# Tuning a nanobody against a Paenibacillus ATP-grasp protein

The target is an ATP-grasp domain-containing protein from Paenibacillus.

Target sequence: MTYVGYRPNVPVPETNNKLFSQMRGNIIAVLPEYLGVNRNGQLSFFVKDGALRTFFRPECVEMINLLDDEPGGLTRKGLIDLLAALETALKKRKTILYADVILLYEADEDGSLAYLELNIRNQIHYAS

Starting nanobody, numbered sequentially along the chain: EVQLVESGGGLVQAGGSLRLSCVASGIPFLSEFVAWYRQPPGNERDWVATILDGGLYYADSVKGRFTVSRDNAKNTLYLQMNSLEPEDTATYYCWDADRKIWGQGTLVTVSS

The two are predicted to dock like this:
Amino acid sequence: MTYVGYRPNVPVPETNNKLFSQMRGNIIAVLPEYLGVNRNGQLSFFVKDGALRTFFRPECVEMINLLDDEPGGLTRKGLIDLLAALETALKKRKTILYADVILLYEADEDGSLAYLELNIRNQIHYAS
Amino acid sequence: EVQLVESGGGLVQAGGSLRLSCVASGIPFLSEFVAWYRQPPGNERDWVATILDGGLYYADSVKGRFTVSRDNAKNTLYLQMNSLEPEDTATYYCWDADRKIWGQGTLVTVSS
Repeated sequence: MTYVGYRPNVPVPETNNKLFSQMRGNIIAVLPEYLGVNRNGQLSFFVKDGALRTFFRPECVEMINLLDDEPGGLTRKGLIDLLAALETALKKRKTILYADVILLYEADEDGSLAYLELNIRNQIHYAS
Repeated sequence: EVQLVESGGGLVQAGGSLRLSCVASGIPFLSEFVAWYRQPPGNERDWVATILDGGLYYADSVKGRFTVSRDNAKNTLYLQMNSLEPEDTATYYCWDADRKIWGQGTLVTVSS
């Protein structure tokens, strides 16, 4: 089994700025549907050539709440804070060229951003 | 009874311009988190532009060509589309994110 490293087909960015802009656009596109609804969330992205190739949109998942609960999930300010934190995290690391990128977040009871995690899974491809 | 109603769509030649409007009814005002989306024929709905607390955000494919704006006195969200390309052909929807309501859409067709 032959191990083959990833080689880009196009000129690649020197930073994660383009990737951040693409991720931000997709987050803005879907998270408003879930504001005030889900206290935890996961967004999955596939990155190739330093740019977003696939965004795995969260499906419409209803949380069945068996108890009368207070509203949960990110507020508008929580979303703005999430985007700022993501930008900071991406600026701190080497350009992501080929990876699955998983964003995990949690909201506090008041809807502020409590937790943000960026999981980057570099893929290794095997050629026959 | 709460509705967002888009208008201003139509047939336009490539390189042309259109201005879309989205008027809210049944609510006193559009929220501070409003957006335009589009659905090309046979494809999924794609994000176009957003106003979030006065900040303006655009998809890469429309940046520099489209301008999102709002008139709070008229309870209306606008999308100015310039330098239209055939790839801009889609049904355009407005979205009030805080209220989680969609408009019914207005068709834009860009011919070559």

All structures and changes in binding described here are computed, not measured.

## L52N/Y57K

Q: What happens when the binder's CDR2 becomes more polar through L52N/Y57K?

A: Predicted affinity decreases, so the starting design remains the incumbent, the best so far. Neither design can be placed reliably on the target, so contacts cannot explain the difference.

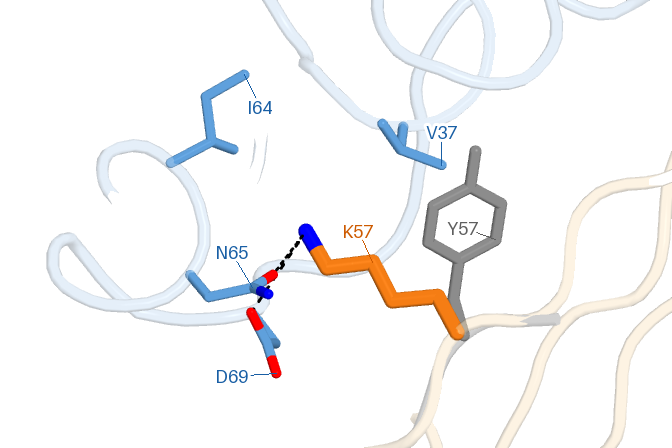
Y57K near target V37, I64, N65 and D69, with the old binder laid onto the new pose, the old side chain gray, the new one orange and target residues blue. In every panel, a dashed line is a polar contact in that particular model; the discussion ignores those that don't recur across predictions.

## D53W

Q: Does D53W, trading a small acid in CDR2 for a large aromatic ring, help?

A: The candidate comes out behind in the prediction and is dropped. Its position on the target is still uncertain, leaving no structural explanation.

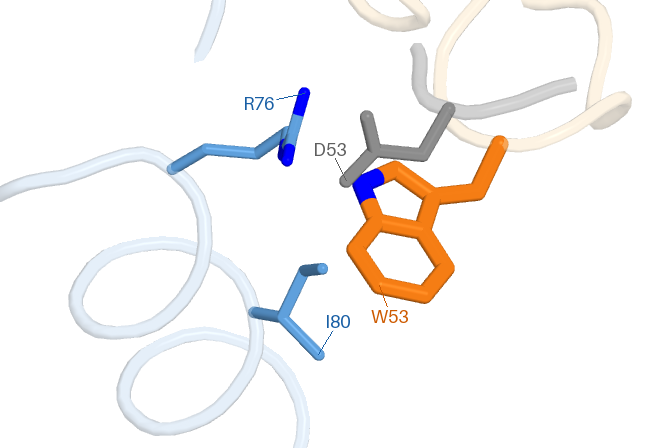
D53W with target R76 and I80.

## D98G/K100R

Q: In CDR3, D98G/K100R removes an acid and exchanges one positive side chain for another. How does it fare?

A: The pair is predicted to destabilize the complex, and the starting design stays. Again, there is no trustworthy arrangement to interpret.

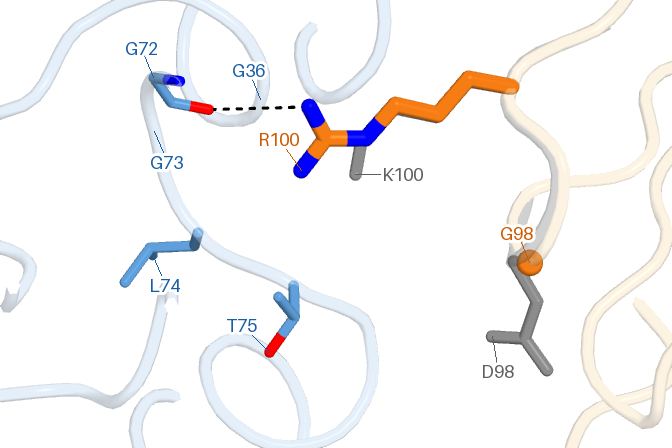
D98G/K100R near target G36 and G72 to T75, with the old binder laid onto the new pose.

## F33L

Q: What does F33L, from an aromatic ring to a smaller branched hydrophobe in CDR1, do?

A: Predicted affinity increases, and F33L is carried forward. The nanobody now settles into a well-defined position, with its L33 against target P32 and R76. Leucine can meet both the proline ring and the hydrocarbon stretch of arginine, and it may fit a space that phenylalanine fills awkwardly.

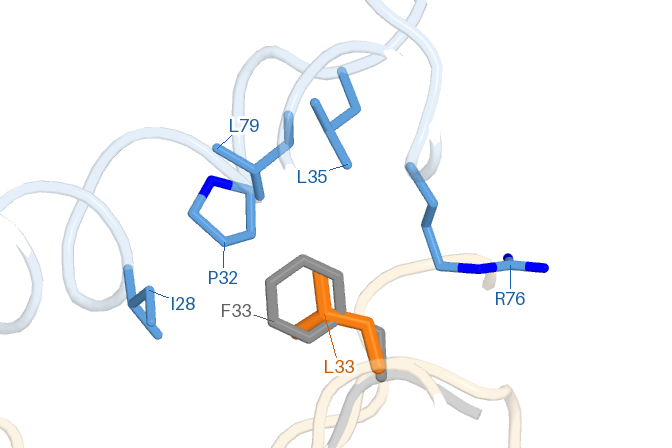
F33L among target I28, P32, L35, R76 and L79.

## L52W

Q: Is a larger hydrophobe in CDR2, L52W, an improvement?

A: It falls behind the incumbent in the prediction. Binder L52 rests against R76, L79 and I80 on a target helix, whereas the tryptophan candidate has no dependable placement. The indole is plausibly too bulky for this patch, and leucine stays.

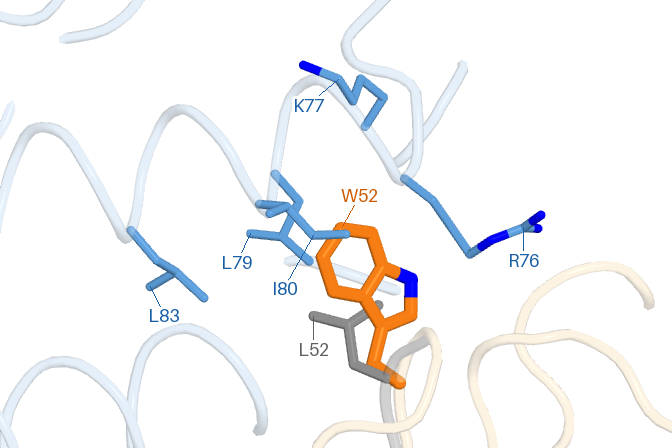
L52W laid onto the earlier design's pose, with target R76, K77, L79, I80 and L83.

## W95Y/K100Q

Q: W95Y/K100Q gives CDR3 a smaller aromatic ring and a neutral amide in place of lysine. Which way does the prediction move?

A: The swaps are predicted to stabilize the complex, and both join the incumbent. Binder W95 lay against target E33; Y95 keeps that contact, adds P32 and hydrogen-bonds to the P32 backbone. Binder K100 only grazed the target, while Q100 hydrogen-bonds to the backbone of target P32 and L35. Binder A97, D98 and W102 also gain contact with target P32, R76 and E33, respectively.

Exposed backbone offers partners for a hydroxyl or an amide, which may explain the gain, but neither swap can be credited alone.

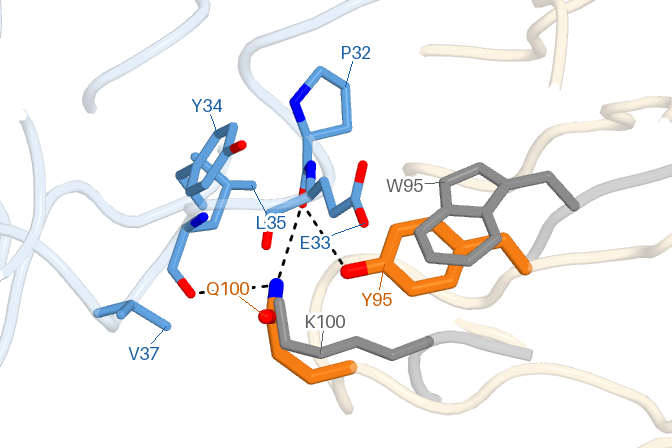
W95Y/K100Q with target P32, E33, Y34, L35 and V37.

## A97L/Q100I

Q: What if A97L/Q100I makes CDR3 more hydrophobic?

A: Predicted affinity decreases sharply, and the pair is discarded. Binder A97 touched target P32, whereas L97 reaches L31 and R76. Binder I100 makes no lasting contact, and its side chain cannot replace glutamine's hydrogen bonds. Binder Y95 also loses its bond to the target P32 backbone. New nonpolar contacts apparently fail to repay the lost polar ones, though either swap could be responsible.

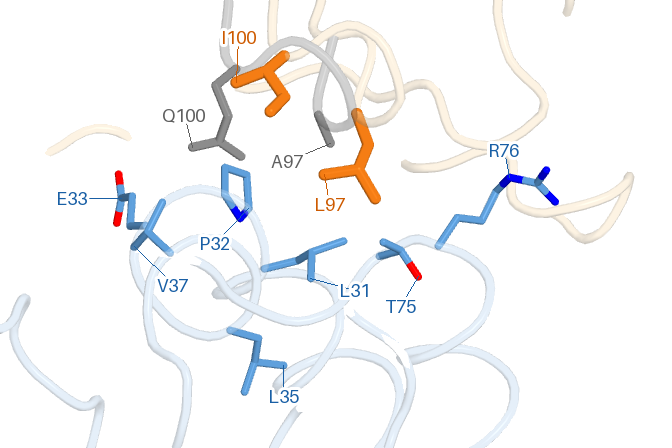
A97L/Q100I with target L31, P32, L35 and R76 among the residues drawn.

## D98E

Q: D98E keeps the negative charge in CDR3 and lengthens the side chain by one carbon. Does that matter?

A: Yes, the candidate comes out ahead in the prediction and becomes the incumbent. Both acids lie against target R76 and form a salt bridge with it, so the contacts do not show why. Glutamate's reach may allow a more relaxed geometry.

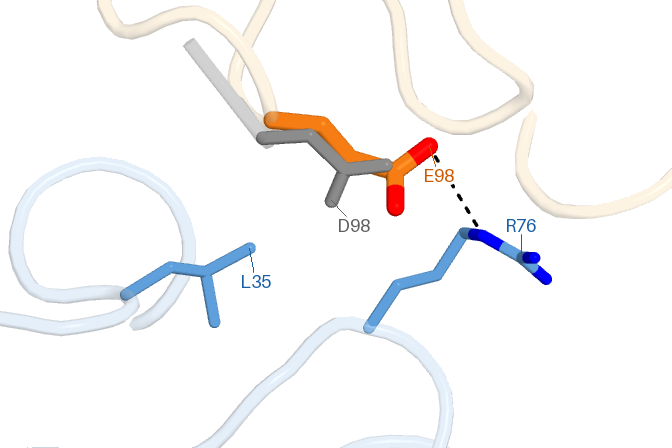
D98E with target L35 and R76.

## G55K/Y95W

Q: How does G55K/Y95W, adding a lysine to CDR2 and restoring tryptophan in CDR3, compare?

A: Predicted affinity increases, and both swaps are kept. Binder position 55 has no stable contact before or after. W95 gives up tyrosine's backbone hydrogen bond and its contact with target E33, lying instead on L31 and P32.

Its neighbors adjust: binder L33 moves from target P32 to L31, and framework Y37 meets target P32 and hydrogen-bonds to the I28 backbone. Binder A97 and W102 lose their contacts with target P32 and E33, respectively. This rearrangement may give a better hydrophobic fit, although a contribution from K55 cannot be excluded.

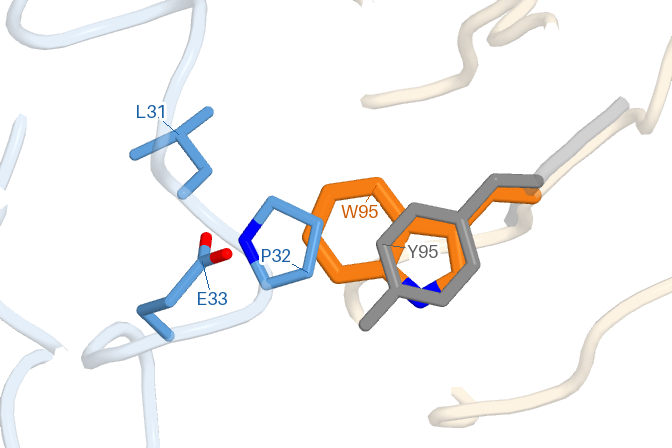
Y95W with target L31, P32 and E33.

## Y57F

Q: Y57F removes a hydroxyl from CDR2. What follows?

A: The swap is predicted to destabilize the complex greatly, so tyrosine stays. Either ring sits against target R24 and I28. The losses appear elsewhere: binder Y37 no longer bonds to the target I28 backbone or touches P32, and binder W95 leaves target L31. The hydroxyl may help set the binder's orientation, though no direct contact shows how.

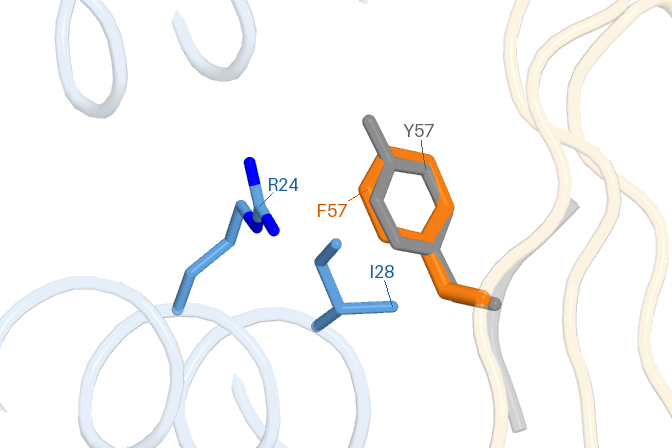
Y57F with target R24 and I28.

## A97P

Q: Does stiffening CDR3 with A97P pay off?

A: The candidate comes out behind in the prediction and is set aside. Binder A97 only brushes target L35, while P97 presses against P32. However, binder L33 shifts from target L31 back to P32, and binder Y37 loses its I28 backbone bond and P32 contact. Proline restricts the backbone and may buy a local contact at the expense of the wider fit.

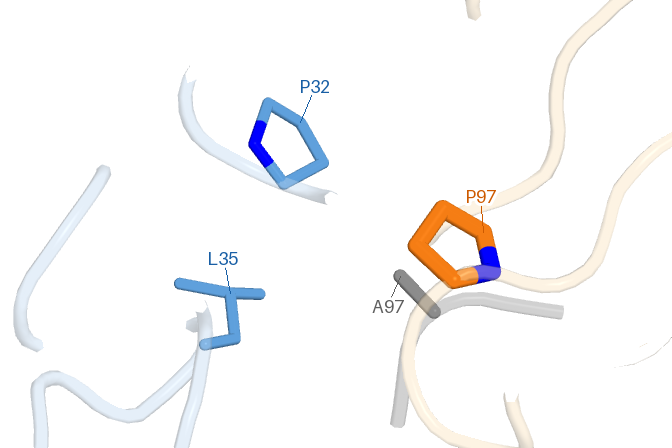
A97P with target P32 and L35.

## E32D/Y57F

Q: What happens when a shorter acid in CDR1 accompanies the phenylalanine, in E32D/Y57F?

A: Predicted affinity decreases steeply, and the incumbent holds. Binder D32 touches target R76 as E32 did, and F57 still meets target R24 and I28, but binder Q100 loses its bond to the target L35 backbone. Because Y57F alone already carries a large predicted cost, this says little about E32D.

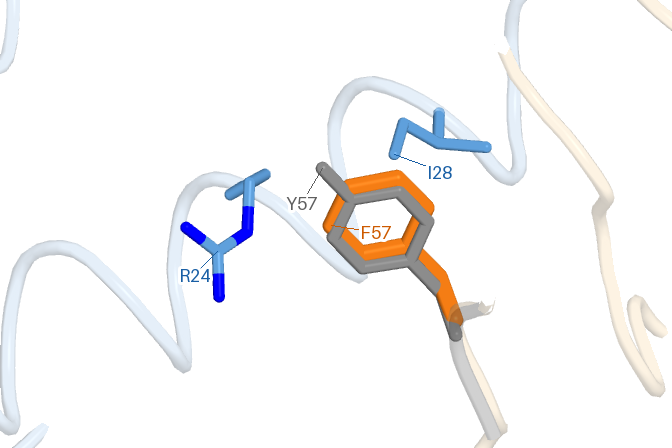
Y57F, from the E32D/Y57F candidate, beside target R24 and I28.

## L33A

Q: Position 33 in CDR1 has shrunk once already. What does going further with L33A do?

A: The candidate lands far behind in the prediction, so leucine is retained. Binder L33 spans target L31 and R76, and with alanine the nanobody no longer has a clear placement. Together with F33L, this suggests a size window: a methyl group is too short to bridge these residues, while a phenyl ring may be too large or the wrong shape.

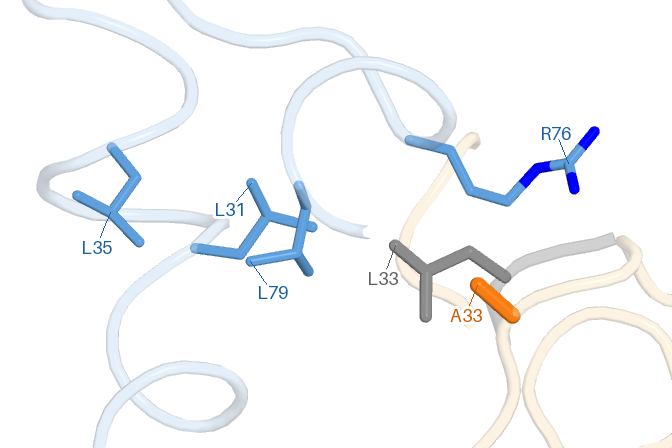
L33A with target L31, L35, R76 and L79.

## D53T/A97N

Q: D53T/A97N puts neutral polar side chains into CDR2 and CDR3. How does the complex respond?

A: It is predicted to be strongly destabilized, and neither swap is kept. Binder D53 lies against target R76 and I80 and forms a salt bridge with R76; T53 only skims them. Binder N97 makes just glancing contact with target L31, T75 and R76. Binder E98 also loses its salt bridge to R76, and Q100 its bond to the target L35 backbone. Stripping the arginine of these acidic partners is a likely cause, though the swaps are not separated.

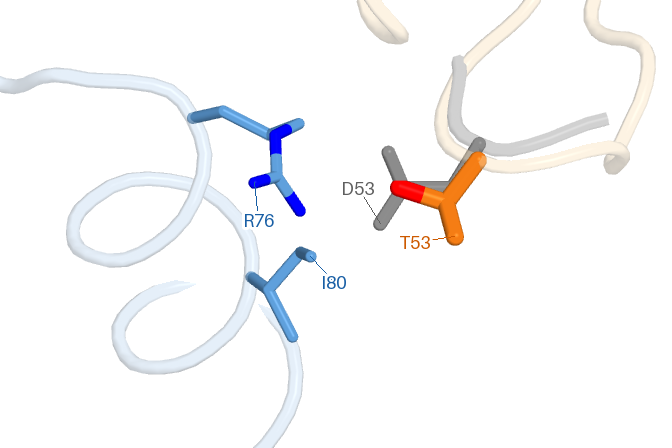
D53T with target R76 and I80.

## Y57D/W95I

Q: Can an acid in CDR2 and a branched hydrophobe in CDR3 replace aromatic rings, as in Y57D/W95I?

A: Predicted affinity decreases by a wide margin, leaving the incumbent unchanged. Binder D57 keeps tyrosine's contact with target I28 and forms a salt bridge with R24, but I95 loses tryptophan's hold on target L31 and P32. Binder Y37 and Q100 lose their bonds to the backbone of target I28 and L35, and binder K55 comes close to the like-charged target R24. A new backbone hydrogen bond between binder R45 and target R57 apparently does not compensate.

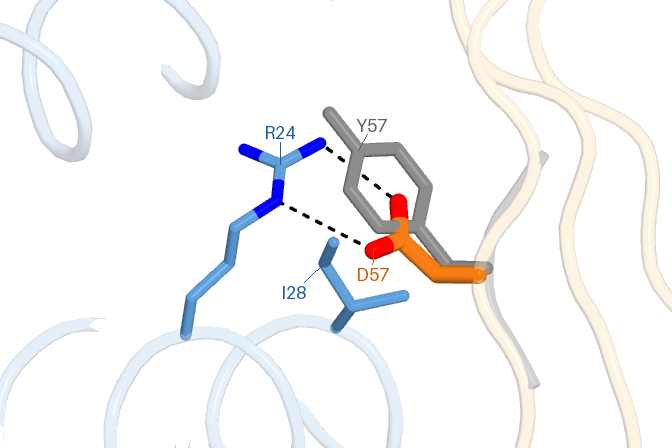
Y57D with target R24 and I28.

## Y57E

Q: What about a longer acid at that CDR2 position, Y57E, on its own?

A: It finishes far behind in the prediction and is rejected. Binder E57 preserves the contacts with target R24 and I28 and adds a salt bridge to R24, so the contacts alone do not explain the loss. An exposed salt bridge often gains little over contact with water. Given Y57F as well, this position seems to favor tyrosine's ring and hydroxyl together.

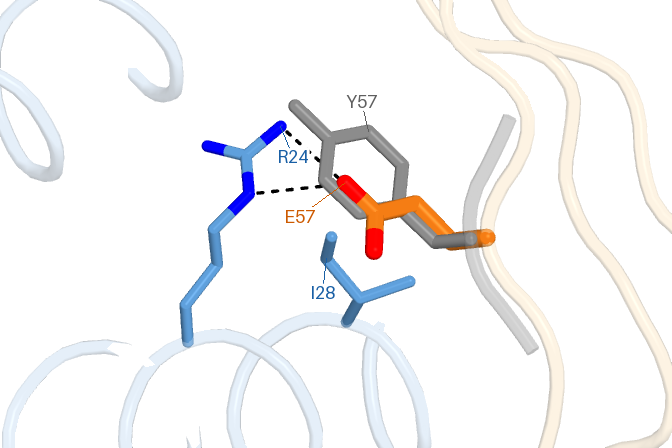
Y57E with target R24 and I28.

## T50V

Q: T50V replaces a hydroxyl in CDR2 with a methyl group of similar size. What is the effect?

A: Predicted affinity decreases, and threonine stays. Binder T50 sits against target I28, which V50 scarcely reaches despite being more hydrophobic. Binder W47 gains a hydrogen bond to the target G25 backbone, but binder Y37 loses its bond to the A29 backbone and binder L33 leaves target L31. Threonine's hydroxyl may help hold this face of the nanobody in register.

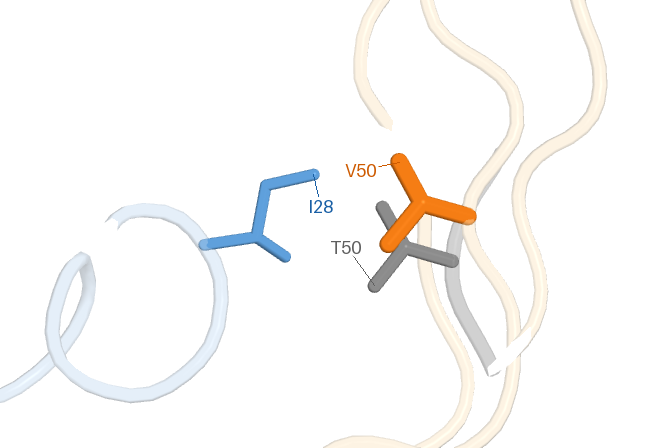
T50V with target I28.

## The resulting design

The best design is the incumbent established by G55K/Y95W. It differs from the start by F33L/G55K/D98E/K100Q, since position 95 has returned to tryptophan. It comes out far ahead of the start in the prediction, with a confidently modelled interface.

Final sequence: EVQLVESGGGLVQAGGSLRLSCVASGIPFLSELVAWYRQPPGNERDWVATILDGKLYYADSVKGRFTVSRDNAKNTLYLQMNSLEPEDTATYYCWDAERQIWGQGTLVTVSS

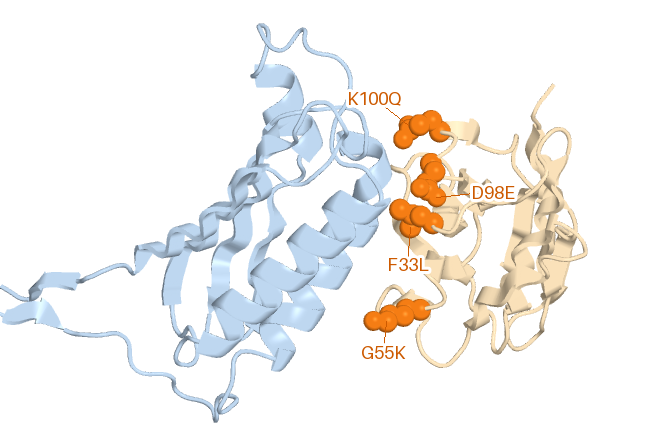
The whole final complex, with the target pale blue, the binder pale orange and the side chains that differ from the start as orange spheres.

## What this target wants from a binder

Around target R76 and I80, the predictions favor acids alongside medium-sized hydrophobes. Binder D53 and E98 form salt bridges with R76, with glutamate preferred to aspartate at 98, and binder E32 lies against the same arginine. Leucine suits binder position 52, against R76 and I80, and position 33, between target R76 and L31.

Along target R24 to P32, they favor a largely aromatic face. Binder Y57 covers target R24 and I28, with binder T50 also on I28, and binder W95 covers target L31 and P32. The framework contributes too: W47 meets target G25, I28 and A29, and W102 meets P32. Neutral hydrogen-bonding side chains suit the target's exposed backbone, with binder Y37 bonding to I28 and A29 and binder Q100 to L35.

The predictions argue against alanine or phenylalanine at binder position 33, tryptophan at 52, valine at 50, proline at 97, and phenylalanine or an acid at 57. Leucine or asparagine at 97, threonine at 53 and isoleucine at 95 or 100 also deserve caution, though they appear only in paired swaps. Above all, the predictions favor preserving the fit of the whole interface over gaining a single attractive contact.